Antibody variants against a fibronectin type-III domain of Dscam1

The target is a fibronectin type-III domain of the Drosophila melanogaster cell adhesion molecule Dscam1: PPQSPHVTLSATTTDALTVKLKPHEGDTAPLHGYTLHYKPEFGEWETSEVSVDSQKHNIEGLLCGSRYQVYATGFNNIGAGEASDILNTRTKGQ

The starting antibody Fv, numbered sequentially along each chain: VH: QVQLVQSGAEVKKPGASVKVSCKASGYSFLLHIMHWVRQAPGQGLEWMGYIPPGIGDPSYHQNFKDRVTMTRDTSISTAYMELSRLRSDDTAVYYCARMGSSSRGDRGFDIWGQGTTVTVSS VL: DIVMSQSPSSLSASVGDRVTITCKSSQSLYYSSKGRNLLAWYQQKPGKSPKLLIYWASNLESGVPDRFSGSGSGTDFTLTISSLQPEDFATYYCQQRYSSYTFGQGTKLEIK

Here is the predicted structure of the unmutated complex.
Amino acid sequence: PPQSPHVTLSATTTDALTVKLKPHEGDTAPLHGYTLHYKPEFGEWETSEVSVDSQKHNIEGLLCGSRYQVYATGFNNIGAGEASDILNTRTKGQ
Amino acid sequence: QVQLVQSGAEVKKPGASVKVSCKASGYSFLLHIMHWVRQAPGQGLEWMGYIPPGIGDPSYHQNFKDRVTMTRDTSISTAYMELSRLRSDDTAVYYCARMGSSSRGDRGFDIWGQGTTVTVSS
Amino acid sequence: DIVMSQSPSSLSASVGDRVTITCKSSQSLYYSSKGRNLLAWYQQKPGKSPKLLIYWASNLESGVPDRFSGSGSGTDFTLTISSLQPEDFATYYCQQRYSSYTFGQGTKLEIK
């Protein structure tokens, strides 16, 4: 299974976050995809599937001016790997 | 063959606890949030809570918050729901259900376990 | 909690009939920033686990016959079976996924 991927913030807007996803440096098999998990501070975890064909992923439809936690889990032929570190960030206010 | 296989039926006395297991196969366990739903005899469906399997940080419905514990063991692709201080009105079938996802987000509970009957009687 | 009210509670119909079941939520399920209603429909046959039919109010789950359809927006939603088949005997539940994931009380469909 893959090791924990890296999730970093690329951009923010009032209703979206753009994250950059990278596989762990020690992985030998290519990833087939990721699942992003994200949650506002006072809400529920949601998920979104992400293709490996894109270096960046835009998480849309978010609450404005809100704190979010984001993490990713990658998978390959062998299985899913451990979750990334949690990215703590915030959408822009109005 | 994507499936969720739950542990067998349980008979308990009031005041006891029950722990139901839900083993996933045919998909990557870490990619989908696992929910728990129960159904009392002749009644409708009642949502209890969920656990994101990657981080193991559950969220519970207020009605169960003080008595339920949801956990998972990622090494064997298994989720658990434990309900304590059982009462006769906890008699129900308990289901695990996976949240289906897509590139456009979560869809609904697309895979359900077969259900575990828990009977609480004195 | 968002309260989900289904009607009717039970219904008898003949094979070939068009059947509608309604679901009303106590608040809007329209999530404007995603442009969709967070409402799902499930079918449950006696002794079986529920089966997802419809998600996002109107999207048909893979493998579900196209005689099933969903419509509605905001607080008022409808599940329609265009030509009832004998295998459609079941109880149907709506579920909101906006917060706390509550289900409607169910509609029992009996085939005459």

All structures and outcomes here come from computation, and none is measured by experiment.

Problem: How does the starting design, the first reference, respond to heavy-chain p.Asp106Gly in CDR-H3?

Solution: Predicted affinity falls steeply. Heavy-chain Asp106 rests against target Thr47 and hydrogen-bonds to its backbone and side chain. The glycine mutant cannot be placed reliably on the target, which suggests that the carboxylate anchors the loop to this strand.

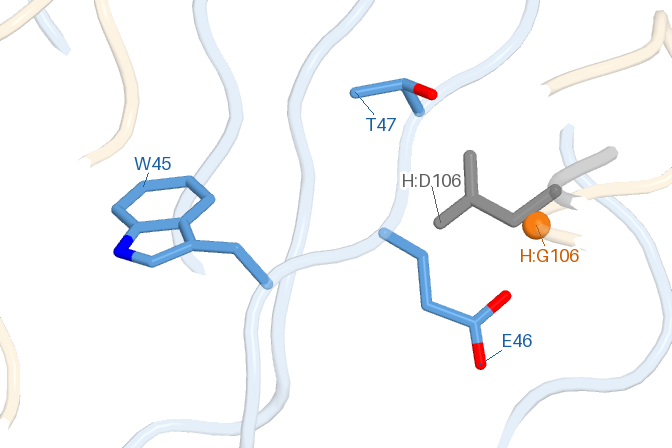
Heavy-chain p.Asp106Gly near target Trp45, Glu46 and Thr47, with the old residue gray, the new one orange and the target blue. Dashes in these pictures mark polar contacts in a single prediction; the text follows the consensus of the predictions, so the two can differ.

Problem: What does heavy-chain p.Leu31Gln do in CDR-H1?

Solution: Predicted affinity rises, and this mutant becomes the reference. Leucine lies against target Thr35, Thr73, Phe75 and Ala80. Glutamine still touches Thr73 and Phe75 while adding hydrogen bonds to Thr35 and Thr73. Its amide probably suits these threonines because it can pair with their hydroxyls, as leucine cannot.

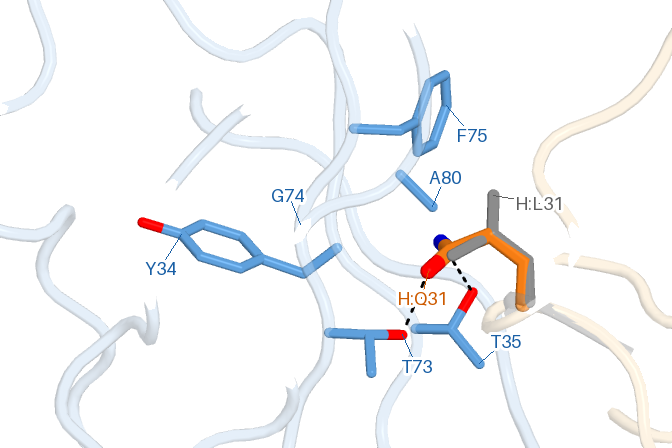
Heavy-chain p.Leu31Gln with target Thr35, Thr73 and Phe75.

Problem: What follows from heavy-chain p.Leu30Thr, one position earlier?

Solution: The mutant scores far below the reference. Heavy-chain Leu30 covers target Thr73, Gly81 and Glu82, and with threonine no dependable complex emerges. Lost packing may contribute in this sequence background, but the contacts do not settle the cause.

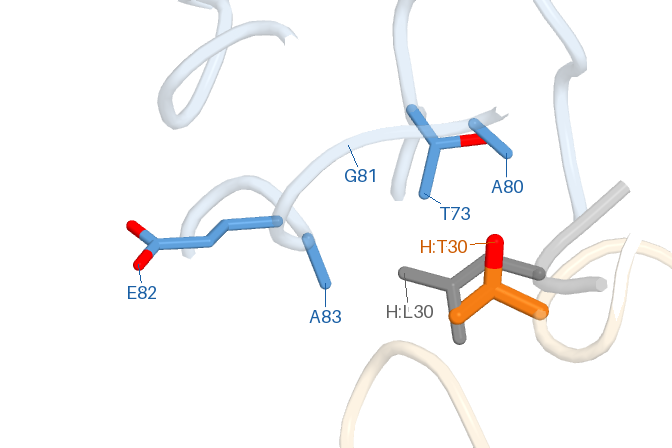
Heavy-chain p.Leu30Thr beside target Thr73, Gly81 and Glu82.

Problem: How does heavy-chain p.Leu30Phe fare at the same site?

Solution: It is inferior by the score. Phenylalanine keeps leucine's partners, reaches target Ala80 and hydrogen-bonds through its backbone to target His37 and Thr73. However, heavy-chain Gln31 no longer packs against Thr73, so the ring may fit at its neighbor's expense.

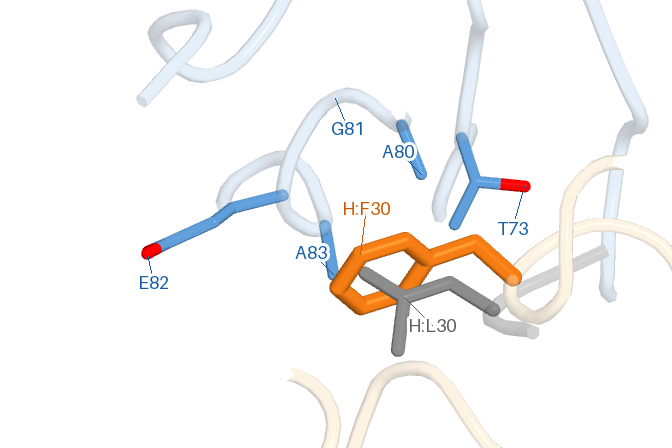
Heavy-chain p.Leu30Phe with target Thr73, Ala80, Gly81 and Glu82.

Problem: What is the effect of heavy-chain p.Gln31Phe/p.Ser101His, in CDR-H1 and CDR-H3?

Solution: The pair is predicted to be severely damaging, leaving no trustworthy placement. In the reference, heavy-chain Gln31 hydrogen-bonds to target Thr35 and Thr73, and heavy-chain Ser101 to target Thr47. Phenylalanine cannot replace the amide's bonds, and histidine may crowd the serine's site. Either could be responsible.

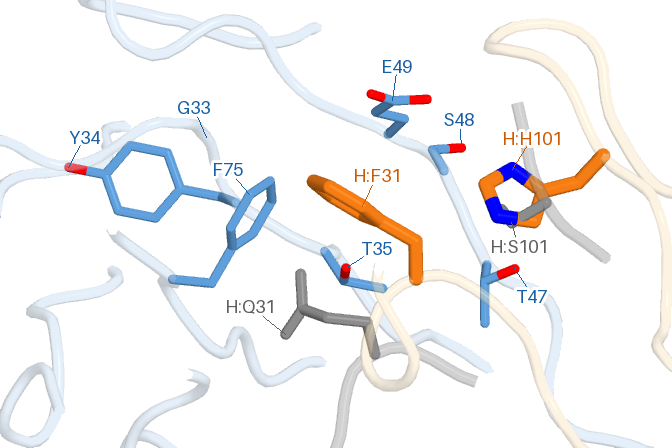
Heavy-chain p.Gln31Phe/p.Ser101His with target Thr35, Thr47, Glu49 and Phe75.

Problem: How does heavy-chain p.Ile55Leu/p.Ser103Asn, in CDR-H2 and CDR-H3, compare with the reference?

Solution: It scores far lower, and its position on the target is uncertain. Heavy-chain Ile55 fits against target Trp45 and Tyr71, whereas heavy-chain Ser103 only grazes target Ser48 and Glu49. Leucine's different branching might spoil the fit against the rings, though the asparagine cannot be ruled out.

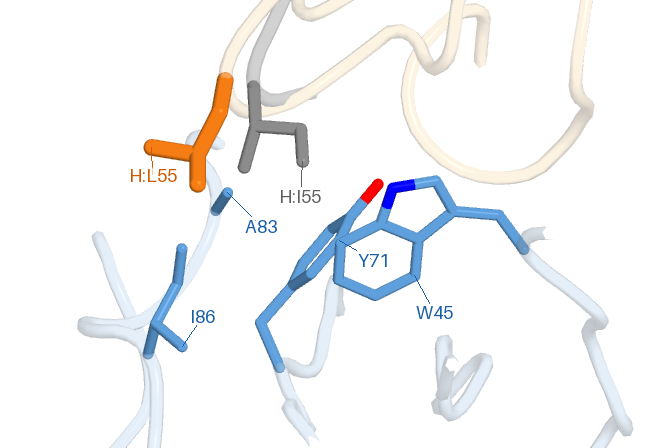
Heavy-chain p.Ile55Leu, overlaid on the reference pose, near target Trp45 and Tyr71.

Problem: What happens when heavy-chain p.Ser28Ala/light-chain p.Ser33Gly alters CDR-H1 and CDR-L1?

Solution: The combination is predicted to be advantageous, and both replacements enter the reference. Heavy-chain Ala28 keeps serine's contacts with target Phe75 and Ala80, a nonpolar patch that plausibly prefers a methyl group. Light-chain Gly33 gives up a hydrogen bond to the backbone of target Gly61, while light-chain Tyr31 gains one there. Neither replacement can be credited alone.

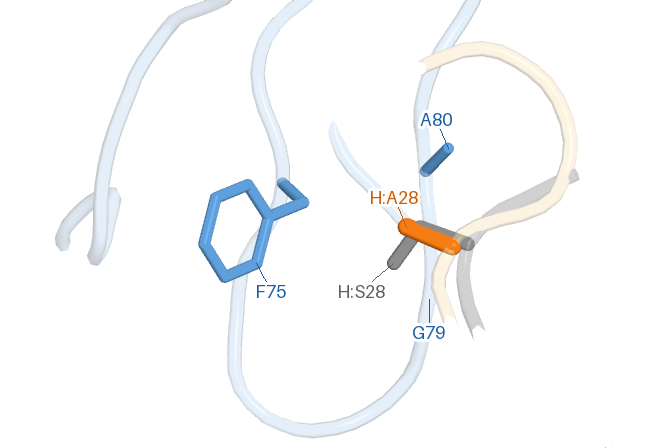
Heavy-chain p.Ser28Ala beside target Phe75, Gly79 and Ala80.

Problem: What comes of heavy-chain p.Ile55Phe/p.Ser102Gly, in CDR-H2 and CDR-H3?

Solution: Predicted affinity falls sharply, and no reliable complex is found. Phenylalanine may be too bulky for isoleucine's place against target Trp45 and Tyr71. Heavy-chain Ser102 pairs backbone to backbone with target Glu49, a bond that glycine could keep but might loosen through its flexibility. The two effects cannot be separated.

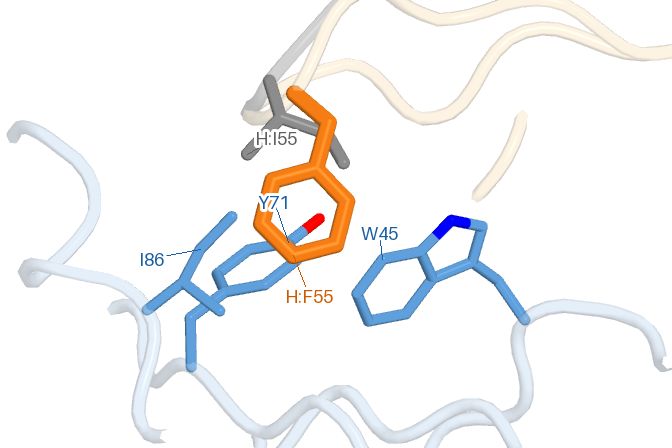
Heavy-chain p.Ile55Phe, overlaid on the reference pose, near target Trp45, Tyr71 and Ile86.

Problem: Where does heavy-chain p.Ala28Thr/p.Gly54Pro, in CDR-H1 and CDR-H2, rank?

Solution: It scores far below the reference. Heavy-chain Thr28 keeps contact with target Ala80 but loses Phe75. Where glycine only brushes the target, proline presses on its His37, Tyr71 and Thr73. Meanwhile, heavy-chain Leu30 loses target Thr73 and Glu82, and heavy-chain Asp106 comes near the like charge of target Glu46. Together the replacements appear to shift the wider interface.

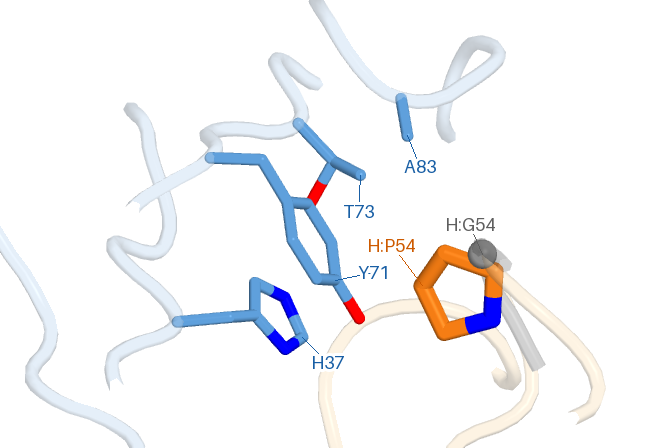
Heavy-chain p.Gly54Pro with target His37, Tyr71, Thr73 and Ala83.

Problem: What does heavy-chain p.Leu30Ile/light-chain p.Tyr101Thr do in CDR-H1 and CDR-L3?

Solution: It is predicted to be tolerated, scoring about level, and the reference stays. Isoleucine meets the same target residues as leucine, Thr73, Ala80 and Glu82, and heavy-chain Gln31 adds a bond to the backbone of target Gly74. The light-chain replacement removes only a marginal contact with target Glu44. Preserved packing probably explains the tie.

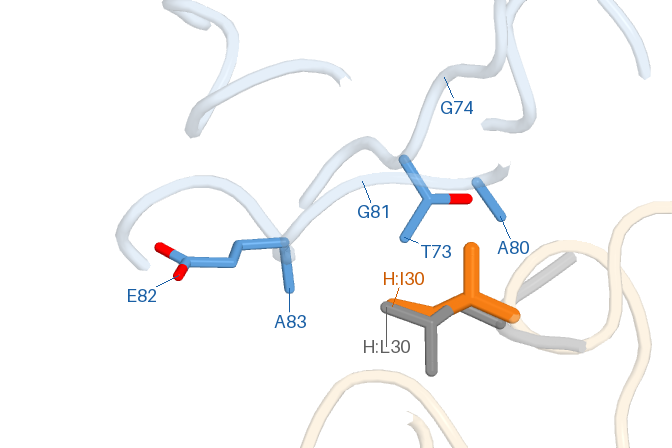
Heavy-chain p.Leu30Ile beside target Thr73, Ala80 and Glu82.

Problem: How does heavy-chain p.Gln31His fare in CDR-H1?

Solution: Predicted affinity falls. Like glutamine, histidine hydrogen-bonds to target Thr35 and Thr73, and it adds packing and a bond to the backbone of target Gly74. These contacts do not explain the loss, although a rigid ring might adapt less well than a flexible amide side chain.

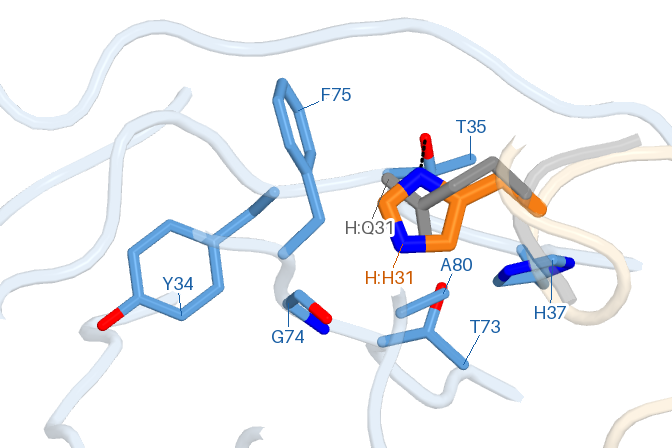
Heavy-chain p.Gln31His with target Thr35, Thr73, Gly74 and Phe75.

Problem: What results from heavy-chain p.Ile55Arg/light-chain p.Tyr31Phe, in CDR-H2 and CDR-L1?

Solution: The mutant is greatly inferior by the score and has no dependable docking arrangement. Arginine brings a long, charged side chain to isoleucine's site on target Trp45 and Tyr71. Phenylalanine lacks the hydroxyl that links light-chain Tyr31 to the backbone of target Gly61. Both changes could contribute.

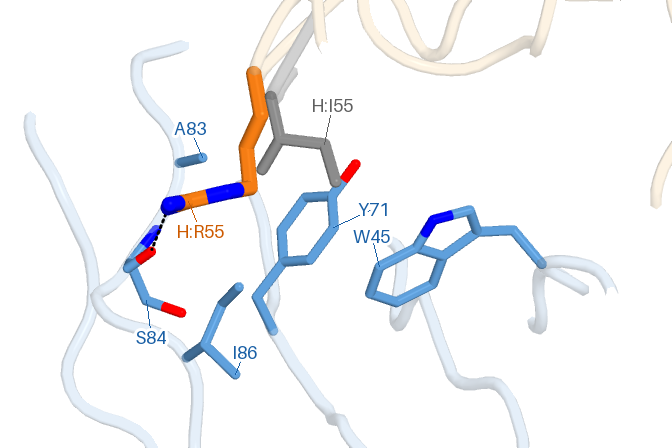
Heavy-chain p.Ile55Arg near target Trp45, Tyr71 and Ile86.

Problem: What does heavy-chain p.Leu30Thr do in the present reference, which carries heavy-chain Ala28 and light-chain Gly33?

Solution: This time predicted affinity rises, and the mutant becomes the reference. Threonine loses leucine's contact with target Glu82 but stays against Thr73 and Ala80. Its backbone hydrogen-bonds to target Thr73, and its hydroxyl to the backbone of target Gly81. The same replacement scores very poorly in the earlier background, so context matters. Nearby heavy-chain Ala28 may help seat the loop, though the light-chain change could also play a part.

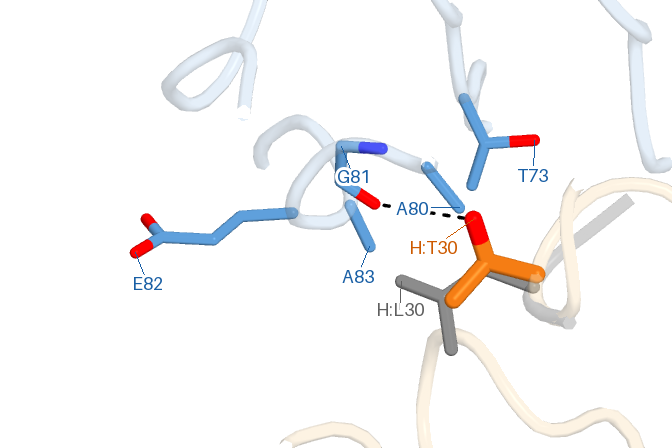
Heavy-chain p.Leu30Thr with target Thr73, Ala80 and Gly81.

Problem: What is the effect of light-chain p.Tyr101Phe in CDR-L3?

Solution: It is predicted to be highly damaging, and the complex can no longer be modelled with confidence. Light-chain Tyr101 only skims target Glu44 and Trp45, so its contacts offer no explanation. Threonine is tolerated here in an earlier pair, hinting that polarity matters more than the ring.

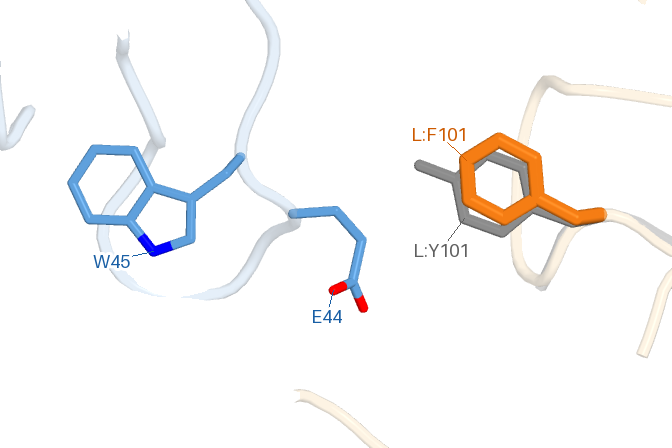
Light-chain p.Tyr101Phe, overlaid on the reference pose, near target Glu44 and Trp45.

Problem: How does the design respond to heavy-chain p.Ser101Ala in CDR-H3?

Solution: Predicted affinity is essentially unchanged, and serine is retained. Alanine loses the hydrogen bond to target Thr47 but still lies against Glu49. Heavy-chain Asp106 also loses its backbone pairing with Thr47, while the backbone of heavy-chain Ser103 gains a bond to target Ser48. The serine hydroxyl seems dispensable.

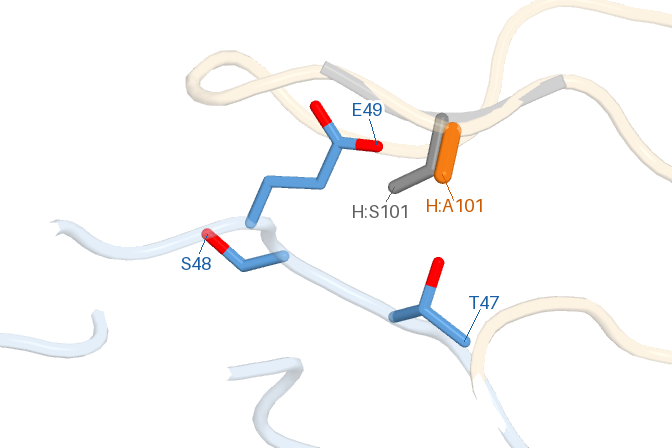
Heavy-chain p.Ser101Ala beside target Thr47, Ser48 and Glu49.

Problem: What follows from heavy-chain p.Gly54Tyr in CDR-H2?

Solution: The mutant scores far below the reference. Tyrosine leans on target Tyr71 and Ala83, which glycine hardly reaches. However, heavy-chain Ala28 loses target Phe75, and heavy-chain Thr30 loses its bond and packing with target Thr73. As in the proline-containing mutant, bulk here seems to dislodge CDR-H1.

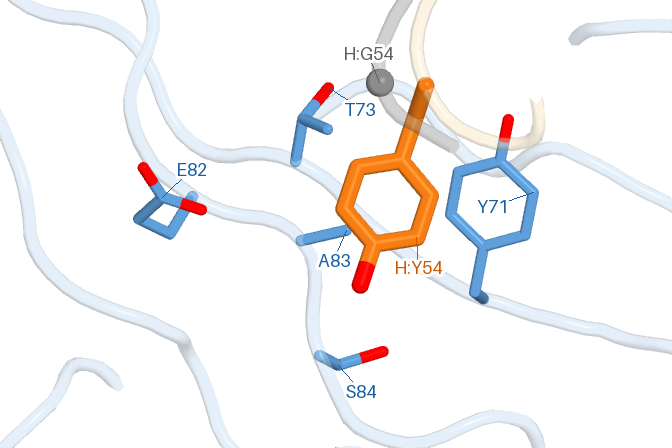
Heavy-chain p.Gly54Tyr with target Tyr71, Thr73 and Ala83.

Problem: Where does light-chain p.Tyr31Lys, in CDR-L1, rank?

Solution: It scores about level with the reference and is not carried forward. Tyrosine's hydrogen bond to the backbone of target Gly61 gives way to a salt bridge with target Glu46. One polar contact apparently makes up for the other.

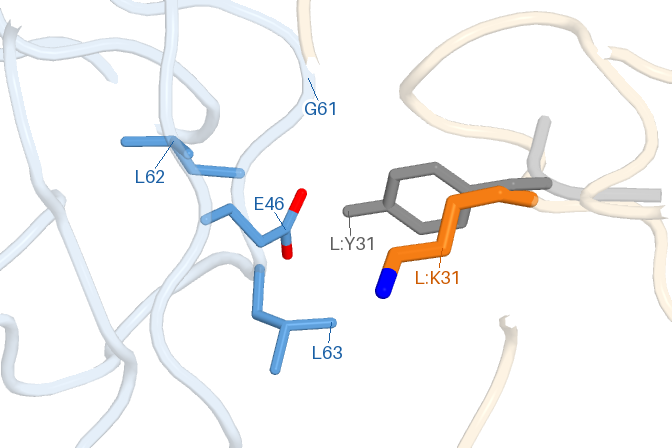
Light-chain p.Tyr31Lys near target Glu46 and Gly61.

The best design overall carries heavy-chain p.Ser28Ala/p.Leu30Thr/p.Leu31Gln and light-chain p.Ser33Gly. It scores far above the start, and its interface is predicted with confidence.

Its sequence: VH: QVQLVQSGAEVKKPGASVKVSCKASGYAFTQHIMHWVRQAPGQGLEWMGYIPPGIGDPSYHQNFKDRVTMTRDTSISTAYMELSRLRSDDTAVYYCARMGSSSRGDRGFDIWGQGTTVTVSS VL: DIVMSQSPSSLSASVGDRVTITCKSSQSLYYSGKGRNLLAWYQQKPGKSPKLLIYWASNLESGVPDRFSGSGSGTDFTLTISSLQPEDFATYYCQQRYSSYTFGQGTKLEIK

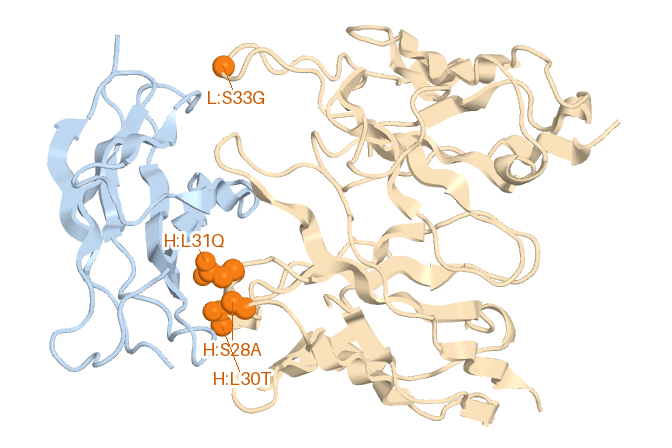
The whole final complex, with the target pale blue, the binder pale orange and the side chains that differ from the start as orange spheres.

Against this target, the predictions favor a CDR-H1 that combines close packing with hydrogen bonds. At heavy-chain position 31, facing target Thr35 and Thr73, they prefer glutamine to leucine or histidine. Threonine at heavy-chain position 30 bonds to target Thr73 and Gly81, but is favored only in the background with heavy-chain Ala28 and light-chain Gly33. Phenylalanine there scores below leucine.

In the models, heavy-chain Asp106 supplies a polar anchor on target Thr47, and heavy-chain Ile33, Tyr50, Pro52 and Ile55 give target Trp45 a largely hydrophobic seat. Heavy-chain Tyr50 and Ser59 also offer hydroxyls to target Glu44. Isoleucine is the safest choice at heavy-chain position 55, although its alternatives are tested only in pairs.

The predictions allow alanine at heavy-chain position 101 and lysine at light-chain position 31. They disfavor glycine in place of heavy-chain Asp106, phenylalanine in place of light-chain Tyr101, and bulk at heavy-chain Gly54, where new contacts appear to cost CDR-H1 its hold on the target.